Mutating a nanobody against a Flavobacterium DUF4375 domain-containing protein

The starting design was a nanobody that lay across several helices and loops of its target, a DUF4375 domain-containing protein from Flavobacterium.

Target sequence: MEYVLEKIIEAIDAAKPNLPSKEILSTIAFKWNNNELTTWDGGFDLNEKKREKIVHLLAPNFIKKDSNYLEILRFLLSQEIENCCEGEFCTTTLRNCYDYLANYKNLEDVLLLLSANDDTSFDANSALFKDRLFYNGYTNVIKYIKSQKNIDKEIIERFEYYGNYFGYNAE

Starting nanobody: EVQLVESGGGVVQPGGSLRLSCVASRIILKYSTNAWYRQTPGNQRDWLATIFGEDVETYADSVKGRFTVSRDNAKNTVYLQMNSLRPEDTALYYCRDSSGSYWGQGTLVTVSS

Structure prediction before any mutation:
């Protein structure tokens, strides 16, 4: 079922601080169109424009760091990460969601923020600012990452690399 | 190092079913997305399905209603249940973890009489 933008926003607002139904989320989640007619385009995310409009409409809530919108922000960023990974590019939506989420300063989000930087594309890695990873302080971030169950040592090394680059690793 | 291992492929008759598994060697992040792709001979890789969390799923139109993606976080495993298989579903099937652009080696599915 196709949902008009207004209905999606109403569902988000009604469900906050929780995510709306899976039926609503699936209409704005990453969905790739495999373009069989041309290899030049390679395909595109059918829901990218809808996510972009939603991020724009919800931006005032993200800017003031309204905790009721934190879960939907995490979802939107995760789906745009998938789009930028598959498309091998960086979108304004990715940059905005990354910056909005970083400004909430929740330690648990540093892994998602790292993924936006390192696990999408060369363009995204070039465009996103890594100091955002350390808004809670280098020592706090490293302690948090090392405490995560089954954390890959390569993830720890990525944070240490960026911290050393900025000179944060003194502590 | 992250490794993804697909399994469950094989030869099946048209109309049959197969269940593919994808086991990841590292943590599946709370907000990560897992996806299935396939590649037919001579063609680009096609996206099939994606799952976020436990139940937010998207599907390519070509497989919607026939394929179901699912995830078992305790086993670090993503599944693709394929029903009503057709000869055009013959392909090498890959899983991916979006958090690292990691690909498995693929598992071959052949649908033929």
């Amino acid at each position: 079922m196709e949902y008009v933008l207004e209905k999606i926003i109403e569902a988000i607002d009604a469900a906050k601080p929780n995510l709306p139904s899976k039926e609503i989320l699936s209409t704005i989640a990453f969905k790739w169109n495999n373009n069989e007619l041309t290899t030049w385009d390679g395909g595109f995310d059918l829901n990218e424009k809808k996510r972009e409009k939603i991020v724009h409409l919800l931006a005032p809530n993200f800017i003031k760091k309204d905790s009721n919108y934190l879960e939907i922000l995490r979802f939107l960023l995760s789906q745009e990460i998938e789009n930028c990974c598959e498309g091998e590019f960086c979108t304004t939506t990715l940059r905005n969601c990354y910056d909005y989420l970083a400004n909430y300063k929740n330690l648990e989000d540093v892994l998602l923020l790292l993924s936006a930087n390192d696990d999408t594309s060369f363009d995204a890695n070039s465009a996103l600012f890594k100091d955002r990873l350390f808004y809670n302080g280098y020592t706090n971030v490293i302690k948090y990452i090392k405490s995560q169950k089954n954390i890959d040592k390569e993830i720890i090394e990525r944070f240490e690399y960026y911290g050393n680059y900025f000179g944060y690793n003194a502590e | 190092e992250v490794q993804l291992v697909e399994s469950g492929g094989g030869v099946v008759q048209p109309g049959g079913s197969l269940r593919l598994s994808c086991v990841a060697s590292r943590i599946i992040l709370k907000y990560s997305t897992n996806a299935w792709y396939r590649q037919t001979p001579g063609n680009q890789r096609d996206w099939l399905a994606t799952i976020f969390g436990e139940d937010v799923e998207t599907y390519a139109d070509s497989v919607k209603g026939r394929f179901t993606v699912s995830r078992d976080n305790a086993k670090n495993t993503v599944y693709l249940q394929m029903n009503s298989l057709r000869p055009e579903d013959t392909a090498l099937y890959y899983c991916r973890d979006s958090s690292g652009s990691y690909w498995g080696q693929g598992t071959l599915v052949t649908v033929s009489s």

Numbering runs sequentially along each chain and follows no antibody scheme. The binder's CDR2 and nearby framework met the target's Lys22 to Asn34 stretch, while CDR1 and CDR2 shared the target helix bearing Glu71, Phe75 and Gln79. CDR3 sat near the target's acidic Glu82, Glu86 and Asp119. All structures and binding effects here were computed, and none has been tested by experiment.

The first mutant, Ser98Gly+Ser99Gly, altered CDR3 serines that both grazed target Ser115 and Asp119. Predicted binding was far weaker than for the starting design, which remained the incumbent, or best design so far. No reliable pose emerged. Adjacent glycines may have made the loop too flexible.

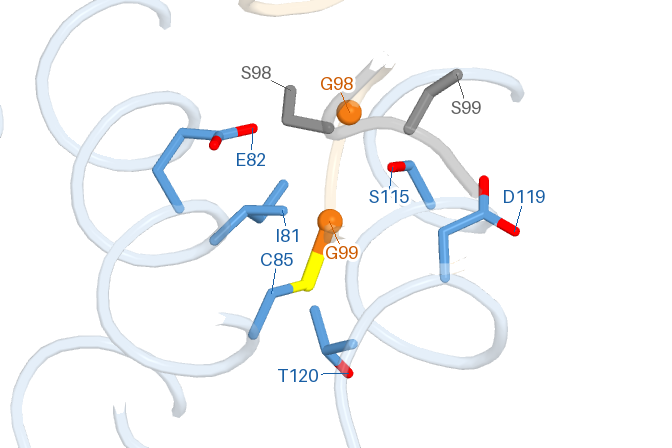
Ser98Gly+Ser99Gly near target Glu82, Ser115 and Asp119, with old side chains gray, new ones orange and target residues blue. In every panel, a dashed line is a polar contact in that particular model; the text follows the consensus of the predictions, so the two can differ.

Ser98Arg changed only the first serine, which also lay loosely against target Ile81 and Glu82. The result was a large predicted loss. The binder could not be placed with confidence, and arginine may simply have been too bulky here despite the acidic surroundings.

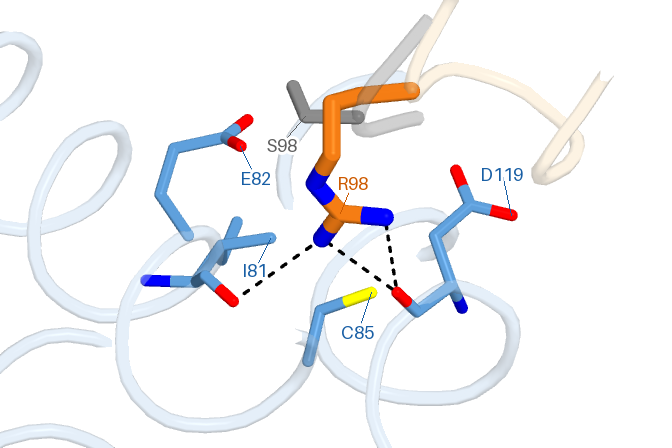
Ser98Arg beside target Ile81, Glu82, Cys85 and Asp119.

Arg96Asn replaced a CDR3 residue that rested on target Cys85 and formed a salt bridge with target Glu86. The modelled interaction got much weaker. With the pose uncertain, one can only infer that a long, positive side chain suited this acidic patch.

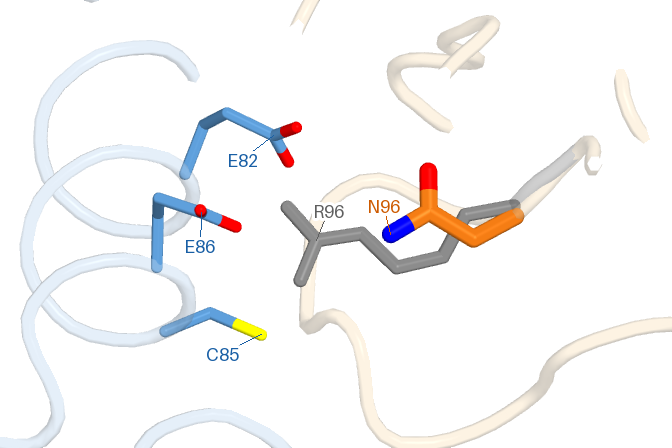
Arg96Asn laid onto the earlier pose, with target Glu82, Cys85 and Glu86.

Arg26Leu+Thr50Gln involved two loops. In CDR1, Arg26 lay against target Asp152, close to the like charge of target Arg158, and in CDR2, Thr50 touched target Phe30. The pair was expected to enhance affinity, and this mutant became the incumbent. Leu26 met target Asn150, while Gln50 kept the old contact and added hydrogen bonds to the target's Phe30 backbone and Gln79. Binder Arg96 lost its bridge to target Glu86. Glutamine's longer reach or relief of charge repulsion could explain the gain, but their effects were not separated.

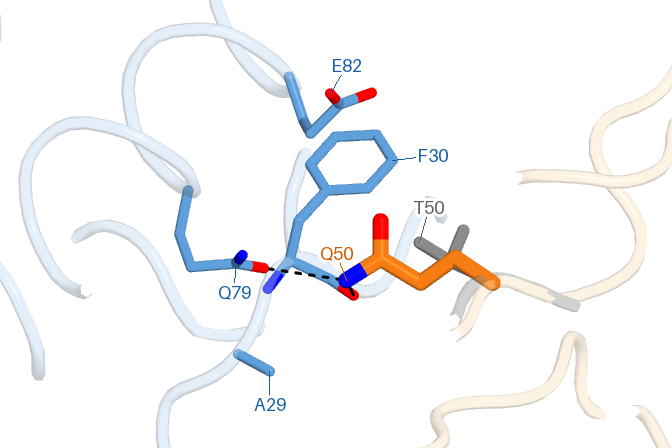
Thr50Gln among target Ala29, Phe30, Gln79 and Glu82.

Gly100Ala added a methyl group where the CDR3 backbone hydrogen-bonded to target Asp119. Predicted binding was essentially unchanged, so the incumbent stayed. Alanine only brushed that aspartate, and binder Arg96 and Tyr102 lost polar links to target Glu82 and Asp152, respectively. Those links may have contributed little.

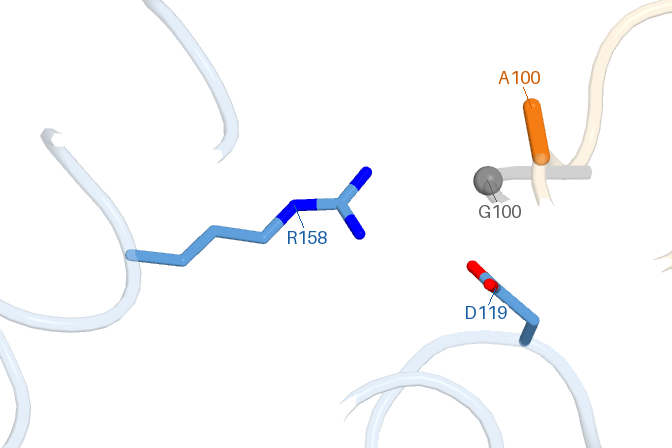
Gly100Ala with target Asp119 and Arg158.

Next came Phe52Tyr+Thr58Gly+Gly100Ser. In CDR2, Phe52 leaned on target Phe75, and Thr58 lay along target Ala29 to Lys31, hydrogen-bonding to the backbone of target Phe30. Binder Gly100 bonded to target Asp119. This mutant was expected to be a far weaker binder. It had no dependable pose, and although stripping the threonine's side chain was a plausible cause, any of the mutations could have contributed.

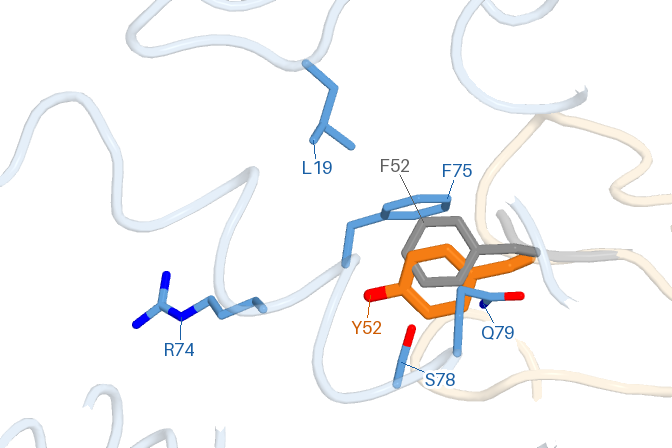
Phe52Tyr laid onto the earlier pose, near target Leu19, Phe75 and Ser78.

Ile27Leu+Thr58Ala changed that same threonine along with a CDR1 isoleucine that skimmed target Asn150. It was expected to reduce affinity and was set aside. Leu27 stayed at the margin, and Ala58 hardly reached target Phe30 and Lys31. The likelier cause was the loss of threonine's packing and hydrogen bond.

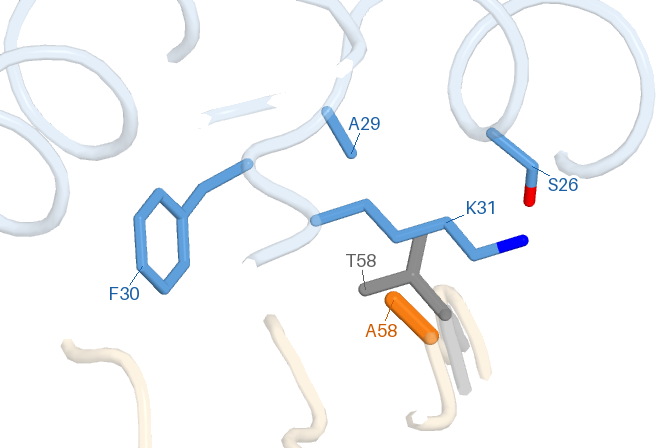
Thr58Ala beside target Ser26, Ala29, Phe30 and Lys31.

Thr33Ile replaced a CDR1 residue that hydrogen-bonded to target Gln79 and touched target Glu82. The modelled interaction held about steady, and the mutation was not kept. Isoleucine rested against target Ser78, Gln79 and Glu82, so added packing perhaps offset the missing bond.

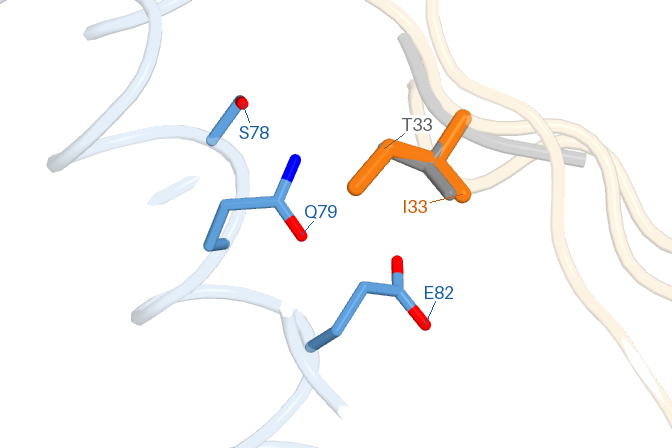
Thr33Ile against target Ser78, Gln79 and Glu82.

In Thr58Trp+Gly100His+Tyr102Ile, the old residues had hydrogen-bonded to the target's Phe30 backbone, Asp119 and Asp152, respectively. Predicted binding was much weaker. Trp58 kept the backbone bond and reached target Phe75 and Gln79, but binder Trp47 and Gln50 lost their packing against target Phe30. In CDR3, His100 made only glancing contacts and Ile102 no lasting ones. The bulky tryptophan may have displaced its neighbours, though the CDR3 mutations could share the blame.

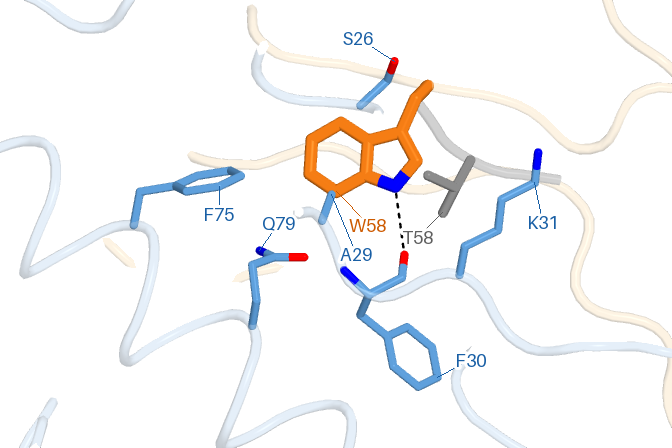
Thr58Trp with target Ala29, Phe30, Phe75 and Gln79.

Leu26Gln+Val56Tyr altered the CDR1 leucine beside target Asn150 and a CDR2 valine lying on target Lys22 and Leu25. A large predicted loss followed. Gln26 met target Asp152 and Tyr56 extended to target Leu19, but hydrogen bonds vanished between binder Tyr31 and target Glu71, and between binder Gln50 and the target backbone. The larger ring may have nudged the binder out of register.

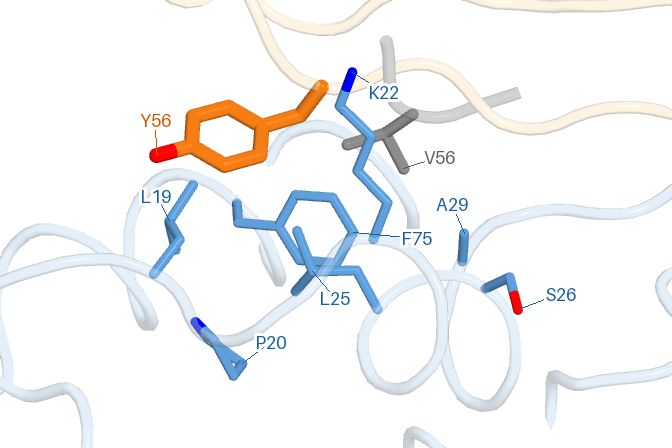
Val56Tyr near target Leu19, Lys22 and Leu25.

Phe52Trp enlarged the CDR2 aromatic that sat against target Phe75. This mutant was expected to be a stronger binder and took over as incumbent. Tryptophan kept that contact, reached target Leu19 and hydrogen-bonded to target Ser78, while binder Val56 also gained contact with target Phe75. The indole probably suited this site because it offers both a broad nonpolar face and an NH donor.

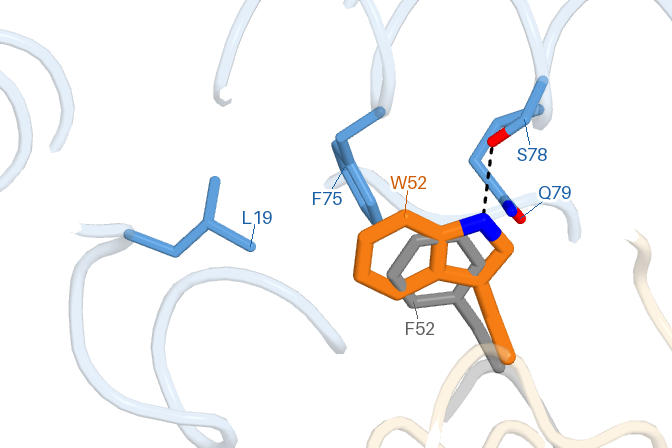
Phe52Trp among target Leu19, Phe75, Ser78 and Gln79.

Leu29Ile+Glu57Tyr+Arg96Gln changed a residue in each CDR. Leu29 touched target Leu111, Glu57 made a backbone hydrogen bond with target Ser26, and Arg96 now paired with target Glu82. The modelled interaction became far weaker. No trustworthy pose was available to explain this, although it echoed the earlier removal of the binder's Arg96.

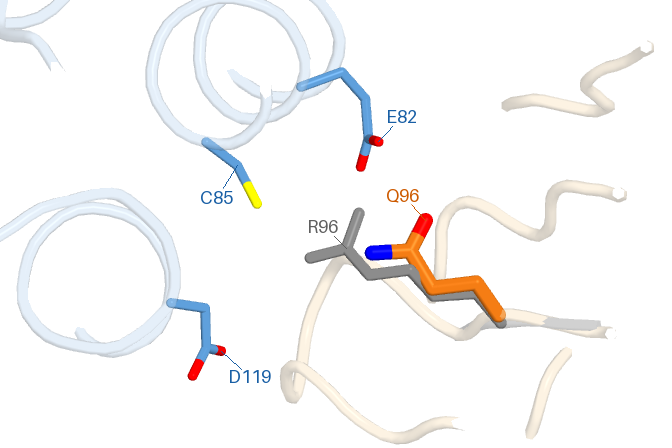
Arg96Gln laid onto the earlier pose, with target Glu82, Cys85 and Asp119.

Thr58Glu+Tyr59Gln replaced the CDR2 threonine on the target's Phe30 loop and a neighbour in faint contact with target Lys31. The pair was expected to reduce affinity sharply. The binder's placement was uncertain. Glutamate might seem a good partner for that lysine, but it probably fitted poorly where compact threonine had met the target backbone.

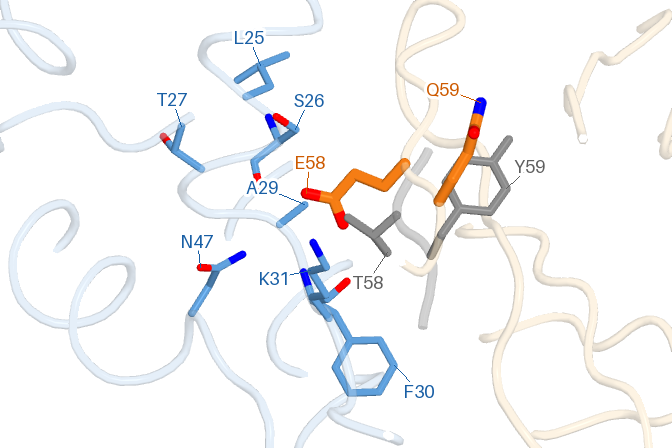
Thr58Glu+Tyr59Gln near target Ser26, Ala29, Phe30 and Lys31.

Leu26Arg+Thr33Leu+Gln50Thr restored two starting residues and put another leucine in CDR1. Leu26 now touched target Asp152, Thr33 lay on target Glu82, and Gln50 linked target Phe30 and Gln79. Predicted binding was weaker than the incumbent's. Arg26 formed a salt bridge with target Asp152 and Leu33 packed along the helix at target Gln79, but Thr50 scarcely reached target Phe30. Losing glutamine's hydrogen bonds may have outweighed the additions.

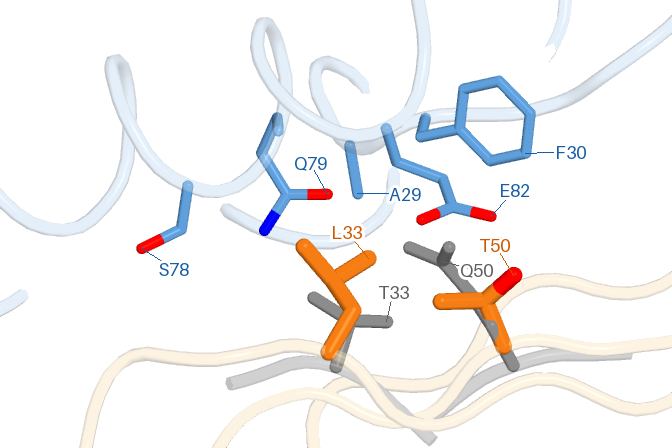
Thr33Leu+Gln50Thr with target Phe30, Ser78, Gln79 and Glu82.

Ser99Gly+Gly100Arg+Tyr102Asn reworked CDR3, where Ser99 grazed target Ser115 and Asp119, the Gly100 backbone bonded to target Asp119, and Tyr102 both touched and hydrogen-bonded to target Asp152. It gave a predicted gain, and all three mutations were carried forward. Gly99 and Arg100 made only light contact, and Asn102 none that persisted. Binder Val2 gained a backbone hydrogen bond with target Asp152, while binder Leu29 left target Leu111 and binder Arg96 lost its bridge to target Glu82. These contacts do not explain the gain, though extra positive charge near an acidic surface may have helped.

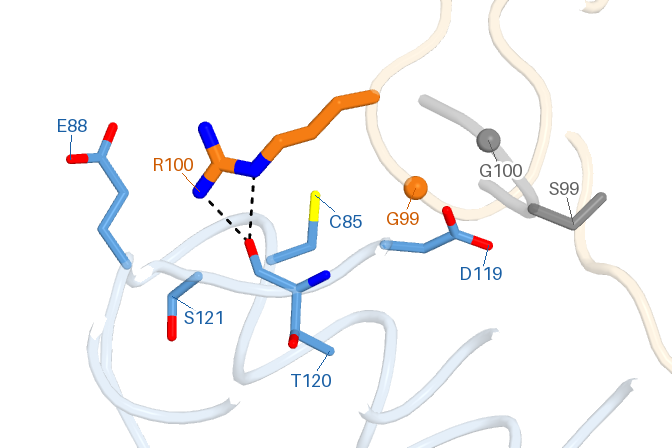
Ser99Gly+Gly100Arg near target Cys85, Glu88 and Asp119, with the old binder laid onto the new pose.

Gln50Thr+Glu57Gln changed the CDR2 glutamine spanning target Phe30 and Gln79 and the glutamate whose backbone bonded to target Ser26. The modelled interaction got weaker. Gln57 preserved the backbone bond, whereas Thr50 lost glutamine's hydrogen bonds and most of its packing. That again suggested binder position 50 as the cause, although the lost charge at 57 could also have mattered.

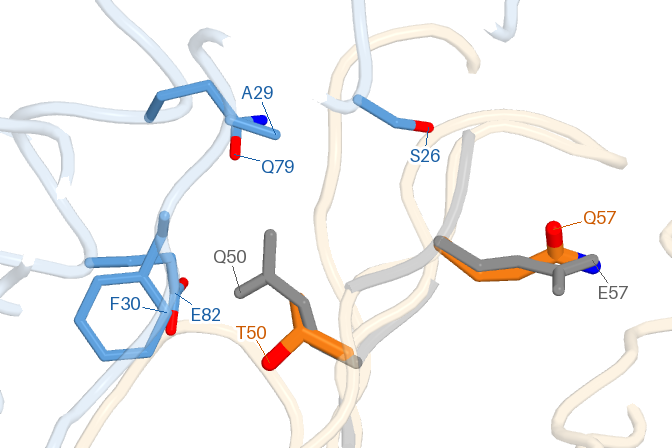
Gln50Thr+Glu57Gln beside target Ser26, Phe30 and Gln79.

In Leu26Phe+Trp52Ser+Val56Pro, the leucine had touched target Asp152, the tryptophan target Leu19, Phe75 and Ser78, and the valine target Leu25 and Phe75. The mutant was expected to be a much weaker binder. No convincing pose was found. Removing the indole probably emptied a nonpolar patch, and proline may have distorted CDR2.

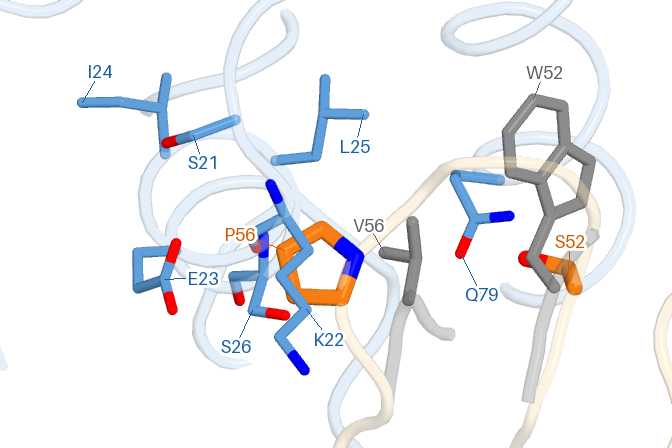
Trp52Ser+Val56Pro laid onto the earlier pose, near target Lys22, Leu25, Ser26 and Gln79.

The best design overall was therefore Arg26Leu+Thr50Gln+Phe52Trp+Ser99Gly+Gly100Arg+Tyr102Asn. Its interface was modelled with confidence, and its predicted binding was far stronger than that of the starting design.

Final nanobody: EVQLVESGGGVVQPGGSLRLSCVASLIILKYSTNAWYRQTPGNQRDWLAQIWGEDVETYADSVKGRFTVSRDNAKNTVYLQMNSLRPEDTALYYCRDSGRSNWGQGTLVTVSS

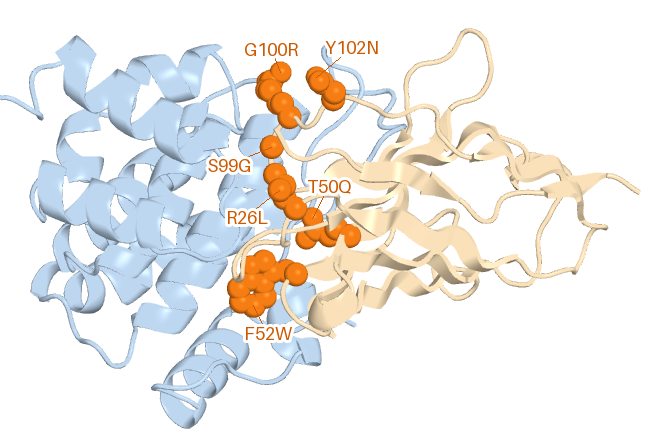
The whole final complex, with the target pale blue, the binder pale orange and side chains that differ from the start as orange spheres.

Against this target, the predictions favor a binder whose CDR2 ties the target's Phe30 loop to the helix carrying its Phe75, Ser78 and Gln79. That means tryptophan at binder position 52 for packing and hydrogen bonding, the only gain traced to a single mutation. Combined mutants also point to a long, neutral hydrogen-bonding glutamine at 50, a compact threonine at 58 and a small nonpolar valine at 56. Around these, binder Tyr31, Tyr37, Trp47 and Asp61 engaged target Glu71, Glu86, Phe30 and Lys31, respectively, but were never varied. Binder position 33 accepted threonine or isoleucine.

In CDR3, the predictions favor keeping arginine at 96, although its individual salt bridges were dispensable, and a small polar serine at 98, with more freedom at 99, 100 and 102. They argue against arginine at 98, glycines at both 98 and 99, shrinking or enlarging residue 58, and adding contacts at the edge of the interface at the expense of the hydrogen bonds to the target's Phe30 backbone.